# Reading a nanobody interface, swap by swap

The target is a chromosomal replication initiator DnaA C-terminal domain-containing protein from Caudoviricetes.

Target sequence: MNCQKLKNDFINMKDKTLKEVCDILRKYDMNWEISLSYFVAGLFGVDRADMLSKDRSKDIVYARWFYWYVLREVCKKDYETIAQEVSIDDAIFVTSSIYQGISNMQELISSNSFYRDKWMIVKSMVSLKKPA

Starting nanobody: QVQLQESGGGLVQAGGSLRLSCAVSGSGIRLLFMDWYRQAPGKQRELVASLAGIGDASYADSVKGRFTITRDNAKNTVYLQMNSLKPEDTAVYYCHANVLDRGRGGQVLDYWGQGTQVTVSS

Structure prediction before any mutation:
Amino acid sequence: MNCQKLKNDFINMKDKTLKEVCDILRKYDMNWEISLSYFVAGLFGVDRADMLSKDRSKDIVYARWFYWYVLREVCKKDYETIAQEVSIDDAIFVTSSIYQGISNMQELISSNSFYRDKWMIVKSMVSLKKPA
Amino acid sequence: QVQLQESGGGLVQAGGSLRLSCAVSGSGIRLLFMDWYRQAPGKQRELVASLAGIGDASYADSVKGRFTITRDNAKNTVYLQMNSLKPEDTAVYYCHANVLDRGRGGQVLDYWGQGTQVTVSS
Repeated sequence: MNCQKLKNDFINMKDKTLKEVCDILRKYDMNWEISLSYFVAGLFGVDRADMLSKDRSKDIVYARWFYWYVLREVCKKDYETIAQEVSIDDAIFVTSSIYQGISNMQELISSNSFYRDKWMIVKSMVSLKKPA
Repeated sequence: QVQLQESGGGLVQAGGSLRLSCAVSGSGIRLLFMDWYRQAPGKQRELVASLAGIGDASYADSVKGRFTITRDNAKNTVYLQMNSLKPEDTAVYYCHANVLDRGRGGQVLDYWGQGTQVTVSS
């Protein structure tokens, strides 16, 4: 694998139907935790490296909050663990920033169909079983 | 209605300090981004500082190390602490908020304040 292959298949994920996303995910026998950052970046149509950086563009920040939300809700990680894991090199995120971003994303998902629909795609992905 | 009200502007000598405040009023809203912009006469409006969440701030290069943006979520208020002020900082300063507005169908909308004048004399 195949980071370049993952990146290529997840380009323009934001423009895909739920069926198309599921077909891509079945093609890859994915480790959900390792692949989630690629998947979320693709889902939002943003550069993965920007999403993991301190980039402050609104579209990048919303994708980053969504990625943290997925780590919290799917991977069941606490805020401190998320802060440690997403703080790479000079890009340091404090626990309070993680909490606030996840809280904002919860409100967005609850109130805004654009974010709610993306969350439904993630939940469908999580229900896909990996062949043993 | 969502309204942003700036305060704290004024005349100050070079090297001095000011603290700007922006109070956000309205019901059914969630503040996502809080920003400060400024516009000097004859110039385009420029982003000065941006805050997403509590500890996630960014600054224009011209103000780094001198300005600090902070937020009080309990009061729905954002602050700009401006230290070591220079005549070049003279401008109208505008508060801007990117807001989830549940009263408008969960739209994410932008709201602007009216501006507050900051004048730095030499």

The site spans the target's helical residues K58, V61, Y62 and W65, a second helical patch from S96 to S111, and loop residues K54, R56 and N112. The binder meets it with three loops, CDR1, CDR2 and CDR3. Numbering runs sequentially along each chain, following no antibody scheme.

All structures and outcomes here are computed, so experiments might show something different. Each mutant is built on the running best, initially the starting nanobody, and compared with it.

## L32Y + Q107N

Does the binder bind the target better with L32Y + Q107N?

Result: No, predicted binding is far worse. In CDR1, L32 rests against target Y62, W65 and N104, while Q107 in CDR3 only grazes target N112. The mutant has no reliable pose, and this pair alone cannot tell us which swap is responsible.

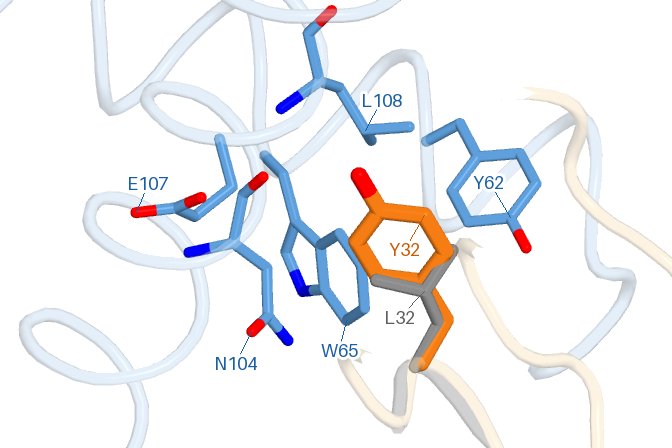
L32Y laid onto the earlier design's pose, with the old side chain gray, the new one orange, and target residues including Y62, W65 and N104 blue. The close-ups each come from a single predicted structure, whose polar contacts are dashed; only those that persist from model to model count as bonds in the text.

## D56S

If the D56S mutant were made, would it lose grip on the target?

Result: Yes, its grip is predicted to loosen. D56 in CDR2 forms salt bridges with target K54 and R56, plus a backbone hydrogen bond to R56. The mutant cannot be placed confidently, but losing the negative charge is a likely cause.

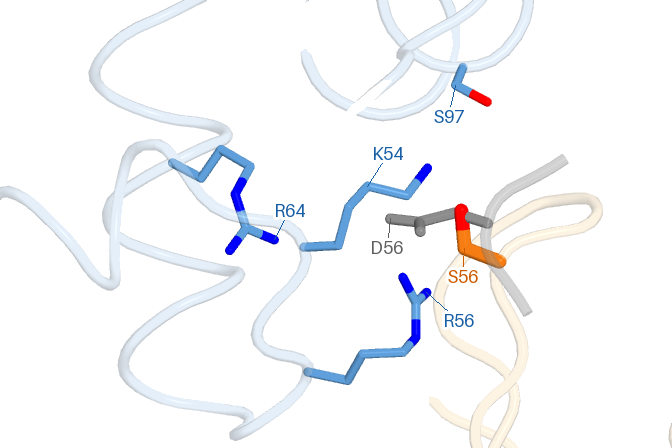
D56S beside target K54 and R56.

## L32Y

If we make L32Y alone, do we lose affinity?

Result: Yes, predicted affinity falls sharply, so this swap does harm even without Q107N. No dependable pose emerges. Tyrosine may be too bulky for the space leucine fills against target Y62, W65 and N104.

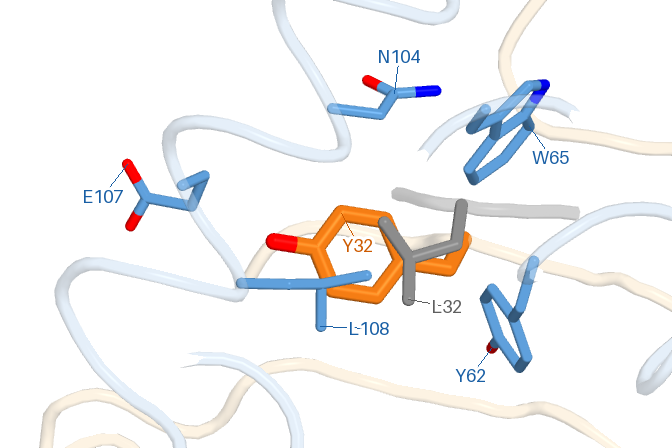
L32Y among target Y62, W65 and N104.

## L32T

Should I prioritize L32T when choosing which binders to make?

Result: No, deprioritize it; predicted binding falls steeply. The pose is again uncertain. Shorter and more polar than leucine, threonine probably cannot cover the rings of target Y62 and W65 as well.

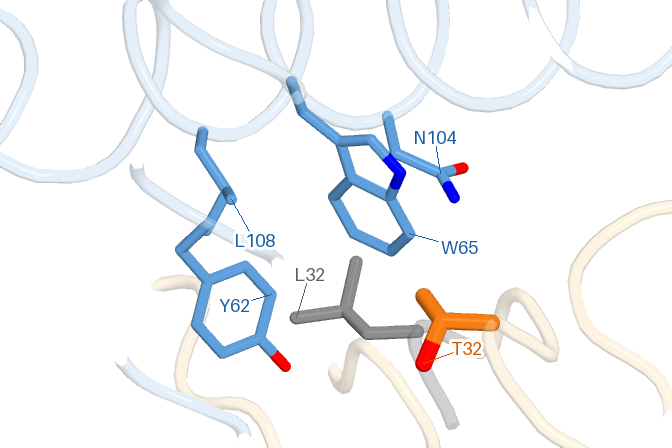
L32T near target Y62, W65 and N104.

## G106H

What's the binding outcome of G106H?

Result: A large predicted reduction. G106 in CDR3 makes a backbone hydrogen bond to target N112, and the mutant finds no convincing pose. Glycine allows backbone shapes and close approaches that other residues resist, and this loop may need that freedom.

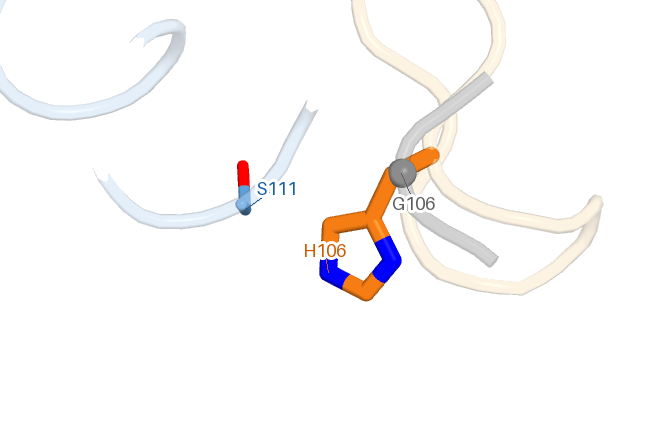
G106H next to target S111.

## S50N

Does S50N damage binding to the target?

Result: It doesn't; predicted binding is stable. S50 in CDR2 only brushes target R56, whereas asparagine hydrogen-bonds to it. The new bond may merely repay the cost of taking polar groups out of water. The running best keeps serine.

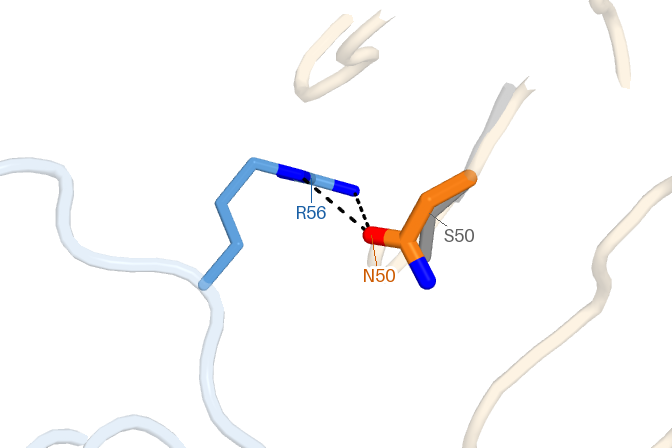
S50N beside target R56.

## N98V

Does the binder bind better with N98V?

Result: No, modelled binding is much worse. N98 in CDR3 lies against target K58 and hydrogen-bonds to Y62. Valine's side chain cannot make that bond, a plausible explanation, although the mutant's pose is too uncertain to check.

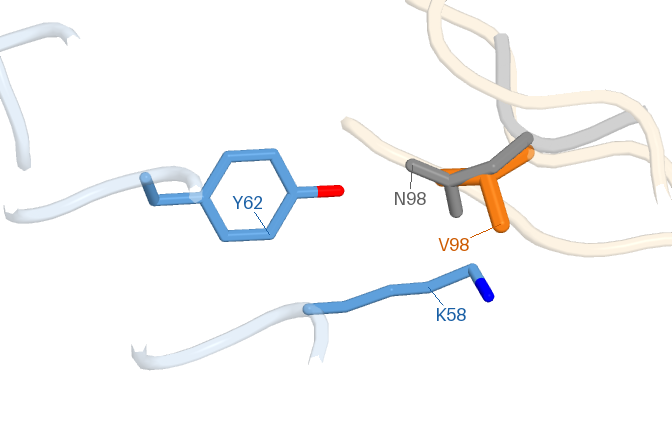
N98V with target K58 and Y62.

## R30T + L32Q

Would the R30T + L32Q mutant lose grip on the target?

Result: Yes, its predicted grip loosens greatly. In CDR1, R30 hydrogen-bonds to target S103 and N104, and L32 covers target Y62 and W65. The swaps shorten one side chain and make the other polar. No trustworthy pose results, and either could be responsible.

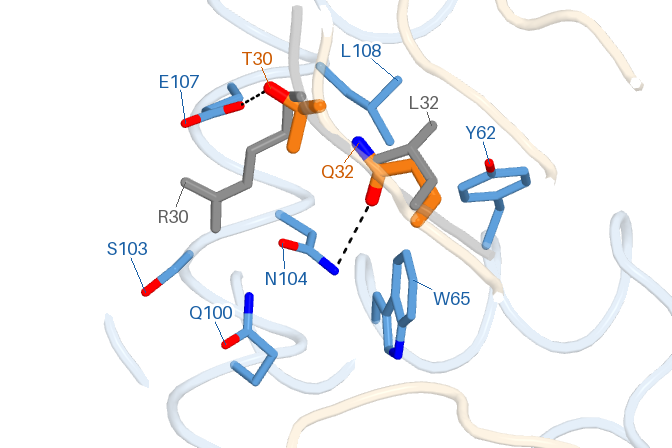
R30T + L32Q facing target Y62, W65, S103 and N104.

## G55D

If we make G55D, do we lose affinity?

Result: No, we gain predicted affinity. G55 in CDR2 scarcely reaches target S97, but aspartate hydrogen-bonds to both S96 and S97. Serines are good partners for a carboxylate, which probably explains the gain. G55D joins the running best.

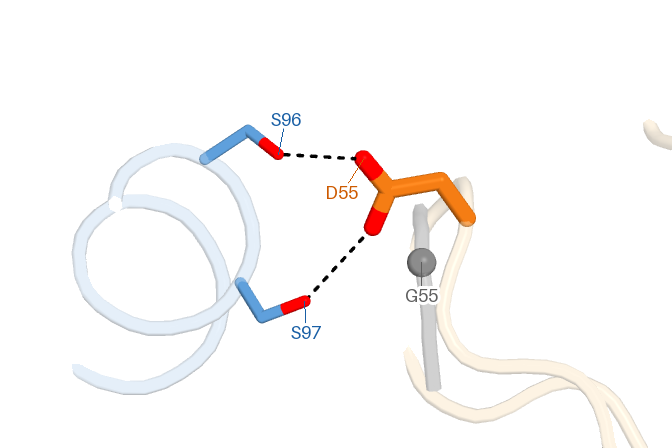
G55D beside target S96 and S97.

## R30Q + G106Y

Should I prioritize R30Q + G106Y?

Result: No, deprioritize it; computed binding drops a long way. In the running best, R30 has a salt bridge to target E107 besides its hydrogen bonds, and G106 bonds to target N112. The mutant cannot be reliably positioned. Lost charge, a crowded loop or both could be at work.

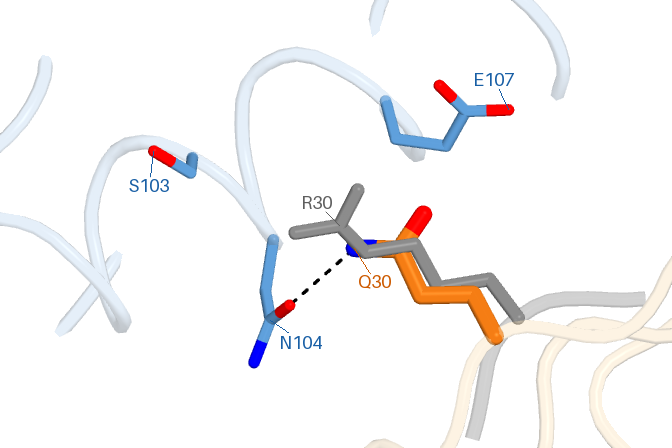
R30Q near target S103, N104 and E107.

## I54E + N98Q

What's the binding outcome of I54E + N98Q?

Result: A predicted improvement. Binder position 54, in CDR2, leans on target Q100 before and after. Q98 keeps the contact with target K58 and the hydrogen bond to Y62, and now also packs against Y62, perhaps through its extra reach. This mutant cannot divide the credit, and both swaps carry forward.

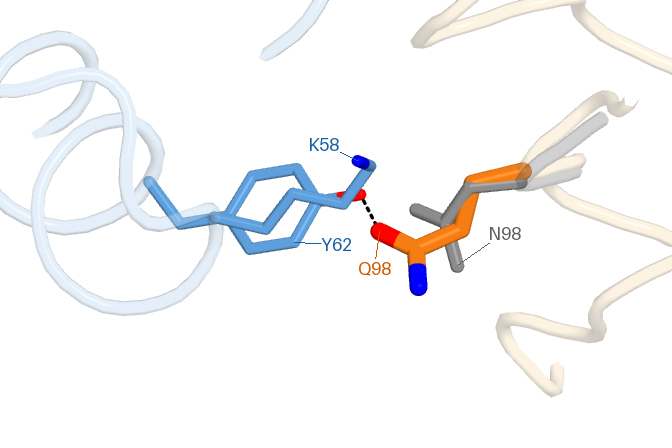
N98Q with target K58 and Y62.

## S58D

Does S58D damage binding to the target?

Result: It doesn't; modelled binding holds steady. Binder position 58, in CDR2, sits against target R56 as either serine or aspartate. No salt bridge appears, so an acid near an arginine brings no automatic benefit. The running best keeps S58.

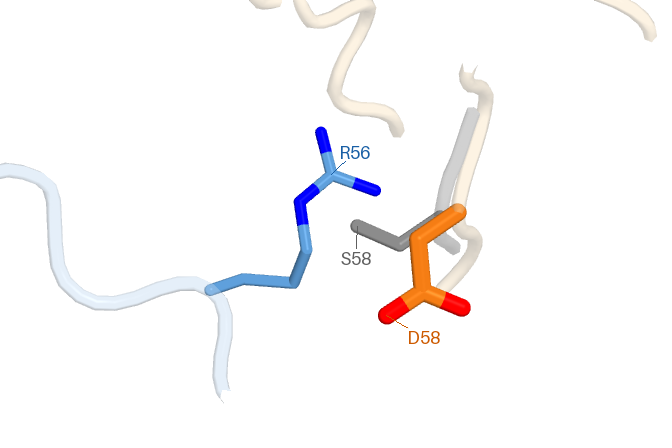
S58D alongside target R56.

## L51W

Does the binder bind better with L51W?

Result: No, predicted binding is worse. L51 in CDR2 just skims target R56, and tryptophan makes no lasting target contact. Binder D55 gains contact with target V94, but R30 loses its hydrogen bond to target S103 and E54 its packing on target Q100. The bulky ring may shift how the loops sit.

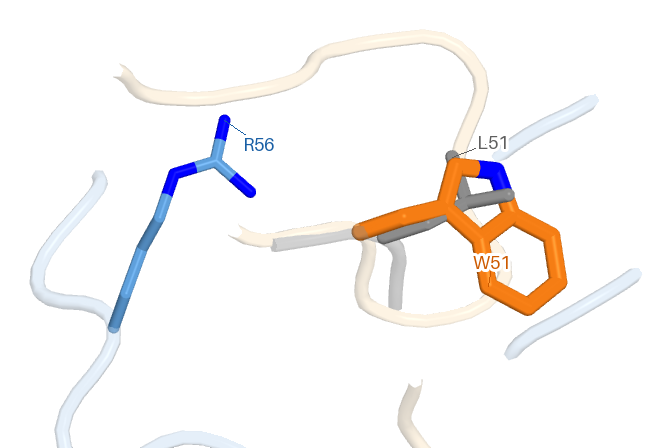
L51W near target R56.

## D35P

If the D35P mutant were made, would it lose grip?

Result: Yes, its grip is expected to loosen greatly. In the running best, D35 of CDR1 forms a salt bridge with target K58. Proline loses it, and although binder D110 picks up K58, binder F33 comes away from target K58, V61 and Y62. Proline may distort the backbone as well as remove the charge.

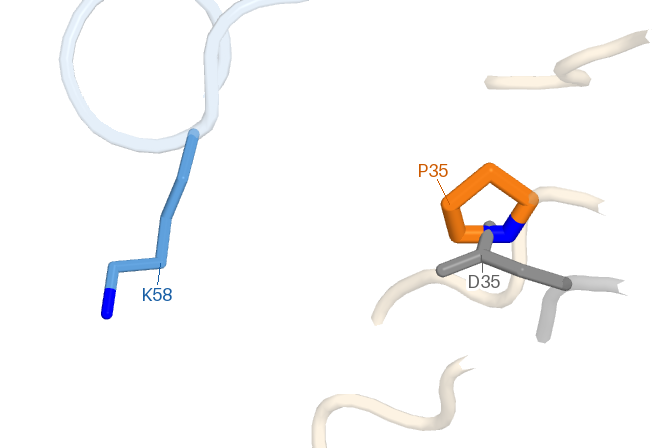
D35P beside target K58.

## E54I

If we make E54I, do we lose affinity?

Result: No, predicted affinity is kept. Either side chain rests on target Q100. Since undoing I54E changes little, N98Q probably supplies the gain of the earlier pair. The running best retains E54.

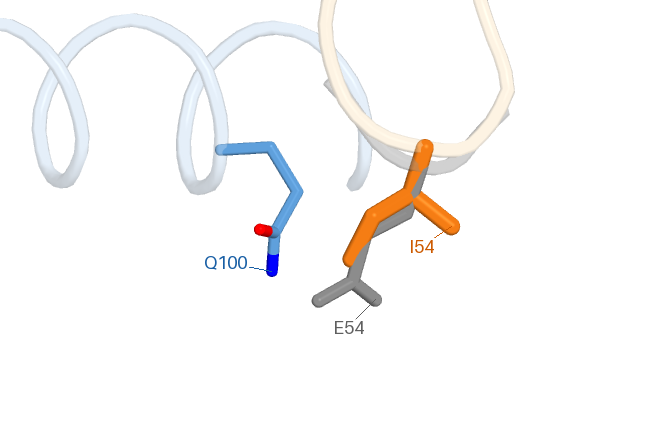
E54I next to target Q100.

## G106K

Should I prioritize G106K?

Result: No, deprioritize it; predicted binding falls sharply. Lysine keeps the backbone bond to target N112 and adds contact with S111. Elsewhere, however, binder R30 loses its salt bridge to target E107, and binder D56 its backbone bond to target R56. Making room for a side chain here may displace the binder, which would also fit the histidine and tyrosine mutants.

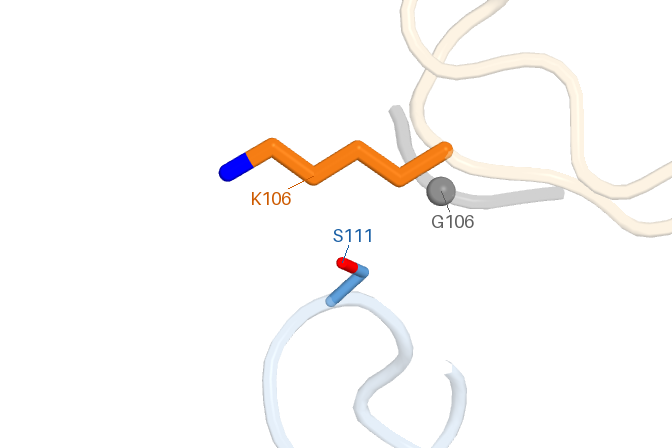
G106K beside target S111.

## A52I

What's the binding outcome of A52I?

Result: A computed improvement. A52 in CDR2 hardly meets target R56 and W65, whereas isoleucine nestles against both and against V61, apparently filling spare space with hydrophobic bulk. Binder S50 also gains a hydrogen bond to target R56, while D55 loses its bond to target S97. A52I joins the running best.

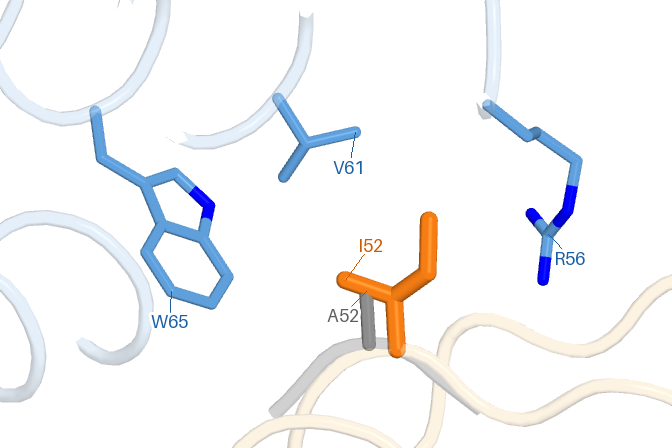
A52I among target R56, V61 and W65.

## L32W

Does L32W damage binding to the target?

Result: It does; predicted binding suffers badly. Tryptophan keeps leucine's partners, reaches target L108 and hydrogen-bonds to N104. Yet binder R30 loses its packing on N104, and binder L100 its packing on L108. The ring seems to gain contacts at its neighbours' expense.

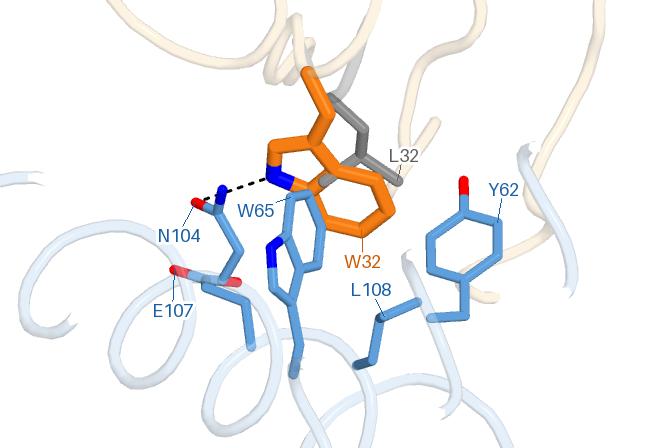
L32W among target Y62, W65, N104 and L108.

## What this target wants from a binder

The overall best carries A52I + I54E + G55D + N98Q. It is predicted to bind far better than the starting nanobody, and its interface is modelled with confidence.

Final sequence: QVQLQESGGGLVQAGGSLRLSCAVSGSGIRLLFMDWYRQAPGKQRELVASLIGEDDASYADSVKGRFTITRDNAKNTVYLQMNSLKPEDTAVYYCHAQVLDRGRGGQVLDYWGQGTQVTVSS

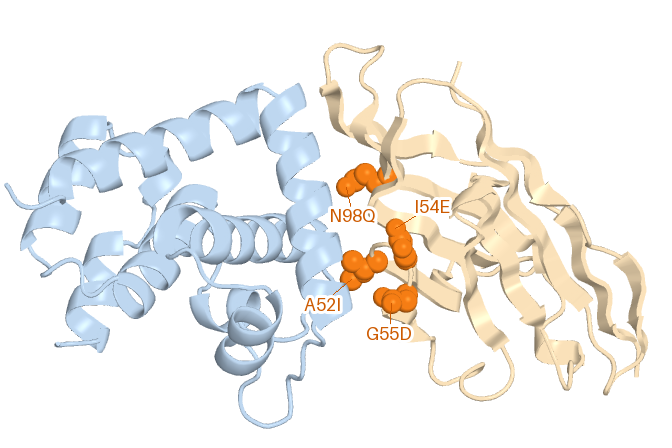
The final complex, with the target pale blue, the binder pale orange and the side chains that differ from the start as orange spheres.

The predictions favor a closely fitted hydrophobic centre, with binder L32, F33 and I52 covering target V61, Y62 and W65. Isoleucine does better than alanine at 52, while leucine at 32 beats every larger or more polar replacement tried. At 98, they favor an amide that can hydrogen-bond to target Y62, preferably glutamine.

Around that centre, they favor complementary charges and hydrogen bonds. Binder acids D35 and D56 meet target K58 and R56, and aspartate is preferred to glycine at 55, where it ends up bonding to target Q100. Binder R30 and R102 pair with target E107, and L100 lies against target E107, L108 and S111, though none of these three binder positions is tested alone.

The polar swaps at binder positions 50, 54 and 58 make little predicted difference. The changes to avoid, by these predictions, are replacing L32 or G106, removing the charge of D56, and introducing proline at 35, tryptophan at 51 or valine at 98.